# Designing a minibinder against a Crp/Fnr family regulator

The target was a bacterial Crp/Fnr family transcriptional regulator.

Target sequence: MGNEEVLFQKLGRVFPAGTVLFKEGESGREMYVIQSGKVKISKMVRGEEQVLATLSAGEFFGEMAILNNKPRSATATTLEECKMLVIDPKTFEIMLKGNIEIAVRMIKKLAQRLQEADDQIESLLYKDANSRVVHTLTRAADSYGKQVEGGVKINITMEDLAGRTGLELAQTQEIISRLEKGKLIKMVPDGIVISDANRLRKYLEYLSMKEQFENVE

Starting binder sequence: MSMTYEEKIEKALYNKLEKIEKEHDHGEDYEEAMAKVPMQYALFIMGRGQDNMEELLEIFEKV

Predicted complex (target, then binder):
């Protein structure tokens, strides 16, 4: 038995698929860190469930109740069997007191999450579907793109891209097809390669200016 | 022995946990130490594939 398996047996918990860990409005204050599995974060908006995020290994949730001293802001439900650490408020408080470098690493991860949320908000400010897709691609390339032969590769699916832009899958696919035909991007088995980031940014600038003039009409 | 930095971190955390369990009659110091290992393990999990594991190991070994 490896050291990680022993650590998890002593420190972790296993949750079956479909487990509701907490509901929006409840008073719990545990934080969760996902070792394996997927967790859906959702809220009820006008009687309809709105999925805010699907979290996977290496991600955490539930921290907002601790940080803000408020009830749960969303419902967390496992989508498959999950192995997770459950961190109580006392443990979290001791971390903040005990080692500043550990606290700094946590702050950096929260700052990264905030930046990703800001990028998504900025993308939604574009009214034109082409502009949303192009902006989303440029932000993904800047945030987690990897330099490869032929350009900058981003690991994103058409479903992820549609969700992040608020567009129908078919419309997203049509726009991507046109960008590929224009040689601005290239589809690969596990993502998209942006062939010429400067041309893509110039295309976004053009789309933004075009939209302004159409509104004047 | 040619262990990766991730394996070294796992071993360091395991050793800390074992030491704490053997010294369980130390009152508040024990309780504080028992809180740190789960948090360090959580930070390790969150940083896999992204963080510099050599730097993380150095941080964990200091405490």
């Amino acid at each position: 038995m490896g050291n990680e398996e022993v650590l998890f047996q002593k420190l972790g918990r296993v949750f079956p698929a479909g487990t509701v860990l907490f509901k929006e409005g409840e008073s719990g204050r545990e934080m969760y860190v996902i070792q394996s599995g997927k967790v859906k974060i959702s809220k009820m908006v006008r009687g309809e469930e709105q999925v805010l995020a699907t979290l996977s290994a290496g991600e955490f949730f539930g921290e907002m109740a601790i940080l803000n001293n408020k009830p749960r802001s969303a419902t967390a439900t496992t989508l498959e069997e999950c192995k997770m650490l459950v961190i109580d408020p006392k443990t979290f408080e001791i971390m903040l007191k005990g080692n500043i470098e550990i606290a700094v690493r946590m702050i950096k991860k929260l700052a990264q999450r905030l930046q990703e949320a800001d990028d998504q908000i900025e993308s939604l400010l574009y009214k034109d579907a082409n502009s949303r897709v192009v902006h989303t691609l440029t932000r993904a390339a800047d945030s987690y793109g990897k330099q490869v032969e032929g350009g900058v590769k981003i690991n994103i699916t058409m479903e992820d891209l549609a969700g992040r832009t608020g567009l129908e899958l078919a419309q997203t696919q049509e726009i991507i097809s046109r960008l590929e035909k224009g040689k601005l991007i290239k589809m690969v088995p596990d993502g998209i390669v942006i062939s010429d980031a400067n041309r893509l940014r110039k295309y976004l600038e053009y789309l933004s200016m075009k939209e302004q003039f159409e509104n004047v009409e | 022995m040619s262990m990766t930095y991730e394996e070294k971190i796992e071993k360091a955390l395991y050793n800390k946990l074992e030491k704490i369990e053997k010294e369980h009659d130390h009152g508040e110091d024990y309780e504080e130490a028992m809180a740190k290992v789960p948090m360090q393990y959580a930070l390790f999990i969150m940083g896999r594939g992204q963080d510099n594991m050599e730097e993380l190991l150095e941080i964990f070994e200091k405490v």

Nothing was measured in a laboratory: structures and outcomes alike were computed predictions.

## Trial 1: Gln40Tyr

With Gln40Tyr installed in its second helix, the binder was predicted to be inferior to the starting design. Gln40 had rested against the target's Ile102, whereas the tyrosine only grazed the target's Asn99. The losses spread further: binder Ala35, Met39 and Val63 came away from target Thr91, Ile87 and Asn99, respectively. The rigid ring may have fitted poorly where a flexible amide had sat, shifting how the binder lay on the surface. The starting sequence remained the working design.

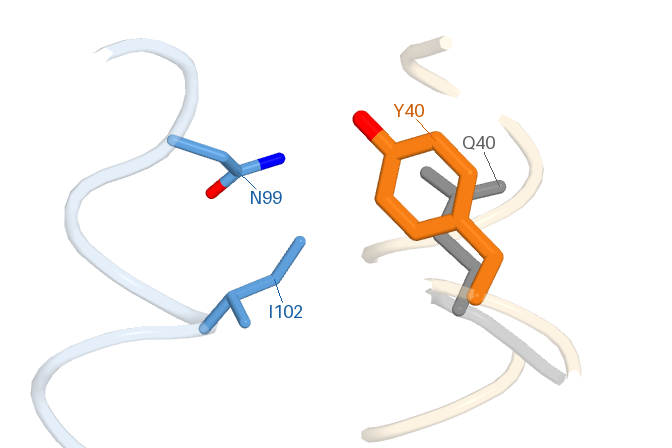
Gln40Tyr, with the old side chain in gray, the new one in orange and target residues Asn99 and Ile102 in blue. The close-ups each come from a single predicted structure, whose polar contacts are dashed; only those that persist from model to model count as bonds in the text.

## Trial 2: Val37Ala

In a word, the prediction for Val37Ala, also in the second helix, was worse. Val37 had made only glancing contact with the target's Leu11, yet the alanine variant could not be placed reliably on the target. So slight a contact hardly explained the result, although the valine may have helped hold the binder's own helices together. Valine stayed.

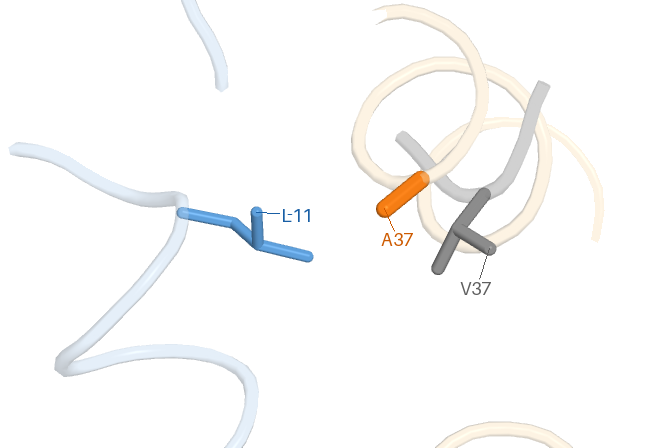
Val37Ala beside the target's Leu11.

## Trial 3: Glu55Asp

Predicted binding held about steady with Glu55Asp, in the third helix. Glu55 had formed a salt bridge with the target's Arg105. Aspartate carried the same charge on a side chain one methylene shorter and found no lasting contact with the target. The bridge therefore seemed dispensable, perhaps because the binder's Asp51 also paired with that arginine. The replacement was not carried forward.

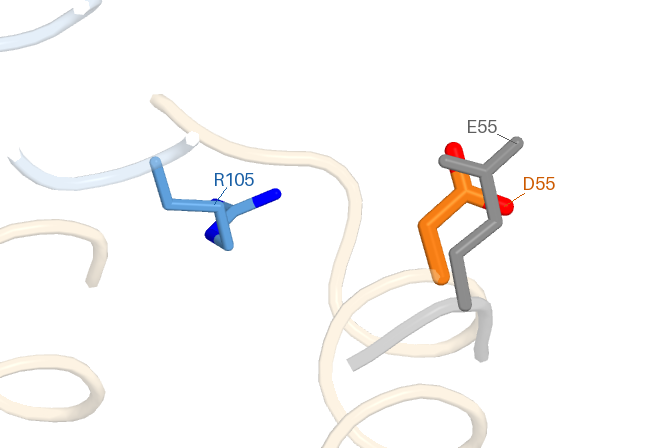
Glu55Asp near the target's Arg105.

## Trial 4: Tyr41Leu

Carrying Tyr41Leu in the second helix, the design was expected to be a poorer binder. Tyr41 had lain among the target's Glu4, Leu7 and Leu11, on a helix, and Leu85, on a strand. With leucine there, no dependable bound arrangement emerged. Hydrophobic character alone was apparently insufficient, and the site probably needed the reach and flat face of the ring to span both structural elements. The working design kept its tyrosine.

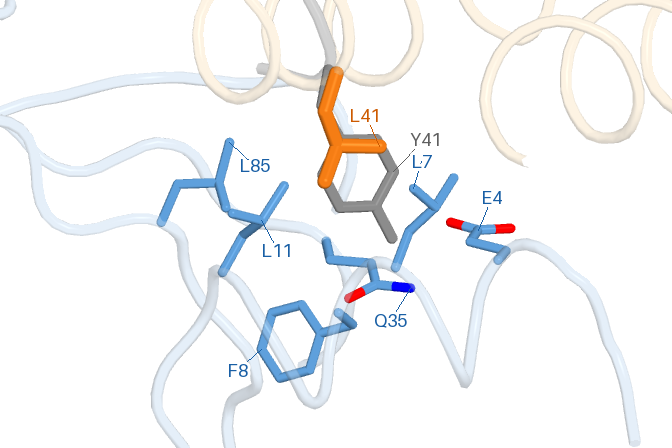
Tyr41Leu among target residues Glu4, Leu7, Phe8, Leu11, Gln35 and Leu85.

## Trial 5: Glu55Pro

The computed outcome of Glu55Pro came down to one word: worse. Where glutamate had bridged to the target's Arg105, proline left the placement of the whole binder uncertain. Aspartate had already given up that bridge at no evident cost, so the likelier cause lay in the backbone. Proline lacks the amide hydrogen needed for helical hydrogen bonding and may have distorted the third helix. It was set aside.

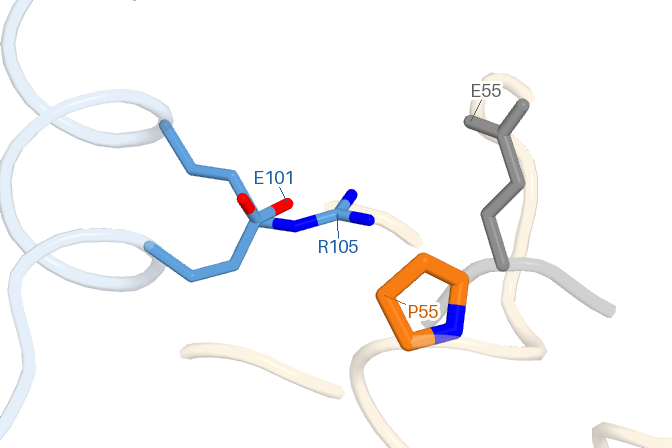
Glu55Pro with the target's Glu101 and Arg105.

## Trial 6: Pro38Gln

The verdict on Pro38Gln, in the second helix, was greatly improved predicted binding. Pro38 had simply leaned on the target's Leu11. Glutamine kept that contact and added hydrogen bonds to the backbone of target Leu11 and Val86. Nearby, the binder's Tyr41 gained a hydrogen bond to target Glu4 and packing against target Phe8.

A glutamine amide can both donate and accept hydrogen bonds, which suits exposed main-chain groups beside a hydrophobic patch. Removing proline may also have relaxed the helix, and this trial could not separate the two effects. The variant became the working design.

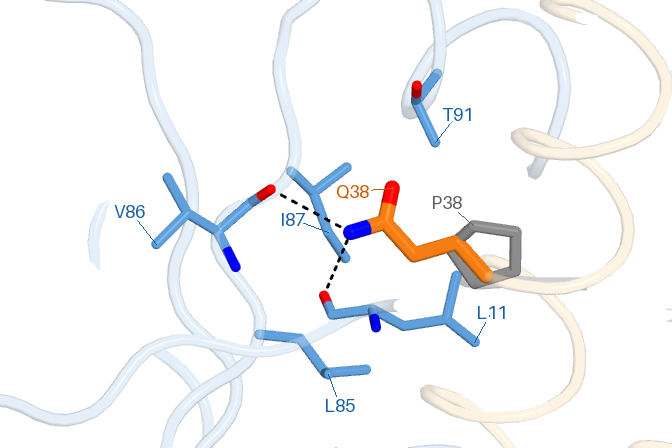
Pro38Gln with target residues Leu11, Leu85, Val86, Ile87 and Thr91.

## Trial 7: Leu56Arg

With Leu56Arg in the third helix, the binder was modelled as far inferior to the working design. Leu56 had lain against the target's Arg105, while the new arginine held no consistent contact. The binder also lost the salt bridge from Asp51 to target Arg105 and the backbone hydrogen bond from Met46 to target Lys109. A new hydrogen bond between binder Tyr41 and target Gln35 did not compensate. Placing a positive charge beside a basic patch plausibly pushed this end of the binder away. Leucine was retained.

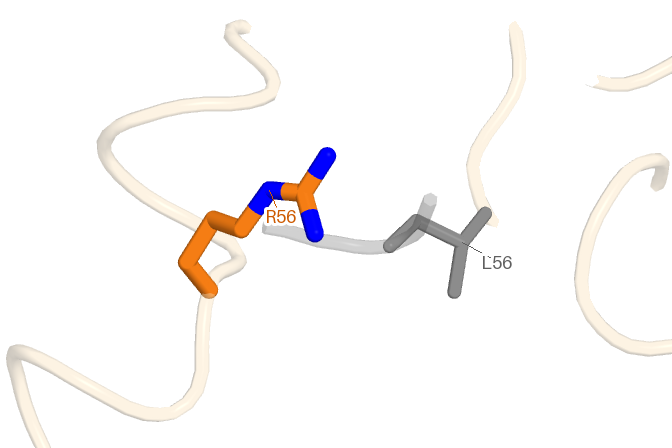
Leu56Arg, with the old binder laid onto the new pose and no target residue near enough to be drawn.

## Trial 8: Tyr41Arg

Put briefly, Tyr41Arg was predicted to be much worse. In the working design, Tyr41 hydrogen-bonded to the target's Glu4 and nestled against that residue and target Leu7, Phe8, Leu11 and Leu85. The arginine variant gave no trustworthy pose from which to read contacts. Although arginine could in principle pair with the glutamate, the site was mostly nonpolar and probably a costly place to bury a charge. The replacement was dropped.

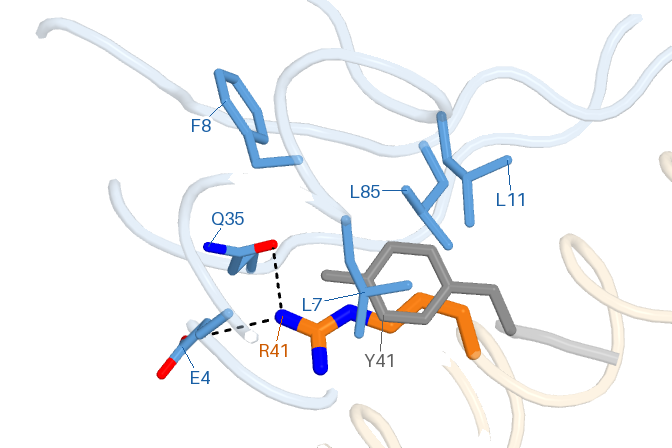
Tyr41Arg surrounded by the target's Glu4, Leu7, Phe8, Leu11, Gln35 and Leu85.

## Trial 9: Tyr41Lys

Computed binding worsened sharply with Tyr41Lys. Lysine still touched the target's Leu11 and Leu85, but it lacked the tyrosine's packing against target Glu4, Leu7 and Phe8, along with the hydrogen bond to that glutamate. A slender, charged chain appeared unable to fill the space of the ring. Together with the leucine and arginine results, this suggested a site shaped for a broad aromatic side chain, and Tyr41 again stayed.

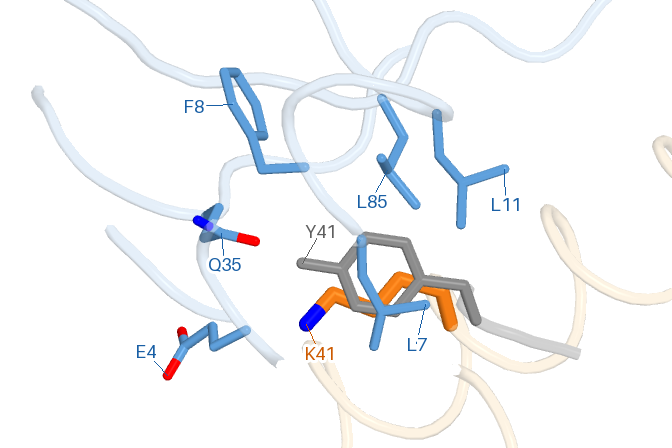
Tyr41Lys with target residues Glu4, Leu7, Phe8, Leu11, Gln35 and Leu85.

## Trial 10: Met46Trp

Installing Met46Trp, late in the second helix, gave a binder predicted to be weaker. Met46 had fitted against the target's Val33, Phe60 and Met106, with a backbone hydrogen bond to target Lys109. Tryptophan still met the target's Phe60 and Met106 and leaned on Lys109, but the hydrogen bond and the Val33 contact disappeared. The bulky indole presumably could not follow a contour that flexible methionine had matched. The working design was unchanged.

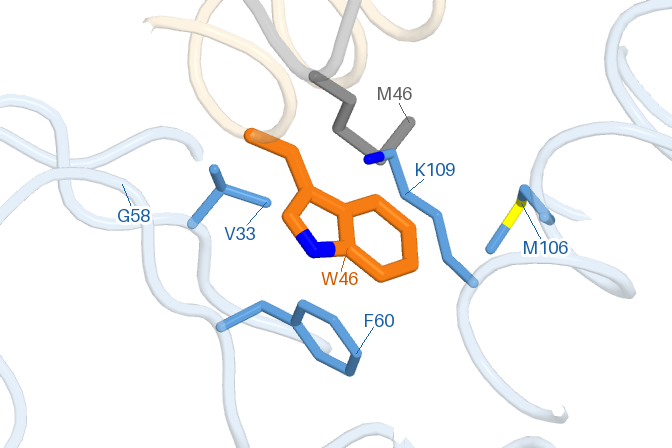
Met46Trp beside the target's Val33, Gly58, Phe60, Met106 and Lys109.

## Trial 11: Leu17Asp

The prediction for Leu17Asp, in the first helix, could be summed up as far worse. Leu17 had covered the target's Leu7 and lain along target Lys10, and with aspartate the binder had no convincing position on the target. The nearby lysine might have seemed a partner for an acid, but much of a lysine side chain is hydrocarbon. A short carboxylate probably sacrificed nonpolar packing and may also have destabilized the helix. Leucine remained in place.

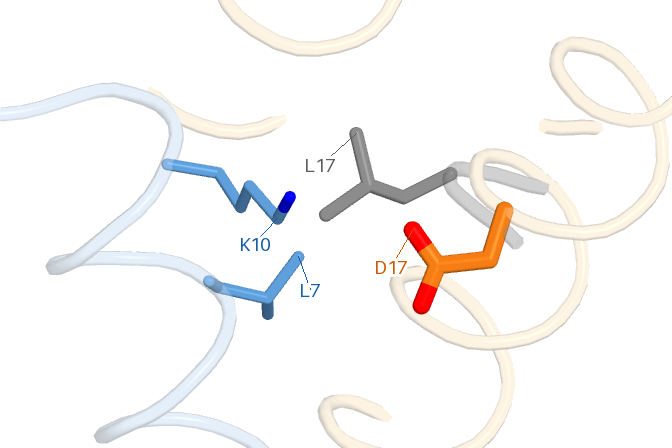
Leu17Asp near the target's Leu7 and Lys10, with the variant laid onto the earlier design's pose.

## Trial 12: Met39Phe

For Met39Phe, in the second helix, the verdict was an improvement in modelled binding. In the working design, Met39 had packed against only the target's Met95. Phenylalanine kept that partner and also reached target Ile87, Phe92 and Leu96. Elsewhere, binder Tyr41 gained a hydrogen bond to target Gln35, and binder Met46 picked up target Met31. The ring seemed to fill a hydrophobic recess that methionine had only partly occupied. Met39Phe joined Pro38Gln in the working design.

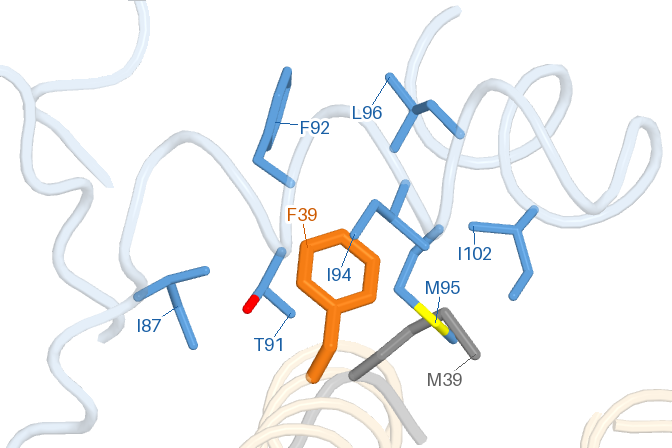
Met39Phe among target residues including Ile87, Phe92, Met95 and Leu96.

## Trial 13: Gln38Trp

With Gln38Trp in place, the design was expected to bind far less well. Gln38 had hydrogen-bonded to the backbone of the target's Leu11 and Val86 while lying against target Leu11, Leu85 and Ile87. Tryptophan retained only the packing against Leu11. Binder Phe39 exchanged target Leu96 for Ile102, and binder Leu17 and Lys36 lost target Leu7 and Met95, respectively. Since neither proline nor tryptophan made those hydrogen bonds, the slim polar side chain itself likely mattered, beyond any benefit of removing proline. Glutamine was kept.

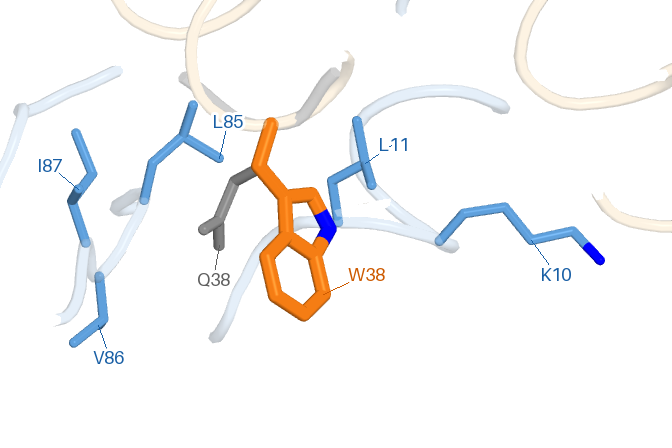
Gln38Trp with the target's Lys10, Leu11, Leu85, Val86 and Ile87.

## Trial 14: Val37Ile

In a word, the predicted effect of Val37Ile was neutral. Like valine, isoleucine merely brushed the target's Leu11. Binder Phe39 gained a contact with target Thr91, while binder Leu17 lost one with target Leu7. Set beside the alanine result, this suggested that the position needed some branched hydrophobic bulk but gained nothing from an extra carbon. The working design retained valine.

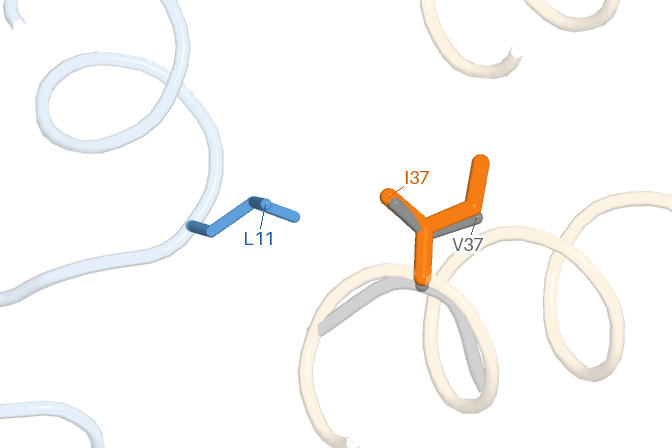
Val37Ile next to the target's Leu11.

## Trial 15: Lys11Gln

Expected binding stayed roughly level with Lys11Gln, in the first helix. Lys11 had scarcely reached the target's Asn3, and glutamine formed a hydrogen bond with it. Meanwhile, binder Tyr41 lost its hydrogen bond to target Glu4 and its contact with target Phe8. The changes may have cancelled, or a peripheral hydrogen bond competing with water may have been worth little. The replacement was not adopted.

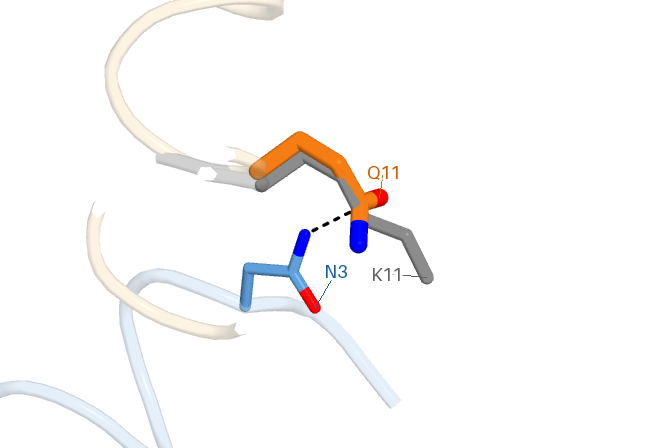
Lys11Gln beside the target's Asn3.

## The final design

The best design carried Pro38Gln/Met39Phe. It was predicted to bind far better than the starting design, with a confidently modelled interface.

Final binder sequence: MSMTYEEKIEKALYNKLEKIEKEHDHGEDYEEAMAKVQFQYALFIMGRGQDNMEELLEIFEKV

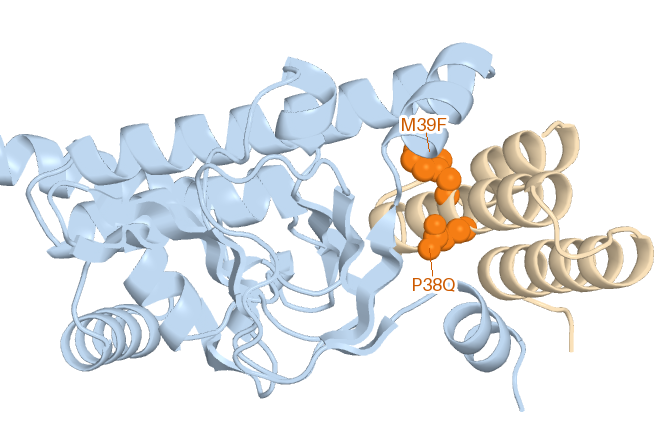
The whole final complex, with the target in pale blue, the binder in pale orange and the Pro38Gln/Met39Phe side chains as orange spheres.

## What the target wanted from a binder

The predictions favored an interface carried by the binder's second helix. They called for glutamine at position 38 to hydrogen-bond to the backbone of target Leu11 and Val86, and phenylalanine at 39 to meet target Ile87, Phe92, Met95 and Leu96. Tyrosine was preferred at 41, where it combined broad packing with hydrogen bonds to target Glu4 and Gln35, and flexible methionine at 46, against target Val33 and Phe60. In support, the predictions favored leucine at binder positions 17 and 56, valine or isoleucine at 37, and an arrangement that kept binder Asp51 paired with target Arg105 and Lys109. Binder positions 11 and 55 tolerated modest polar replacements.

The predictions disfavored charged side chains at the binder's packing positions 17, 41 and 56, smaller ones at 37 and 41, and proline at helical positions 38 and 55. Added aromatic bulk helped at 39, where there appeared to be hydrophobic space to fill, but was best avoided as tryptophan at 38 or 46 and as tyrosine at 40.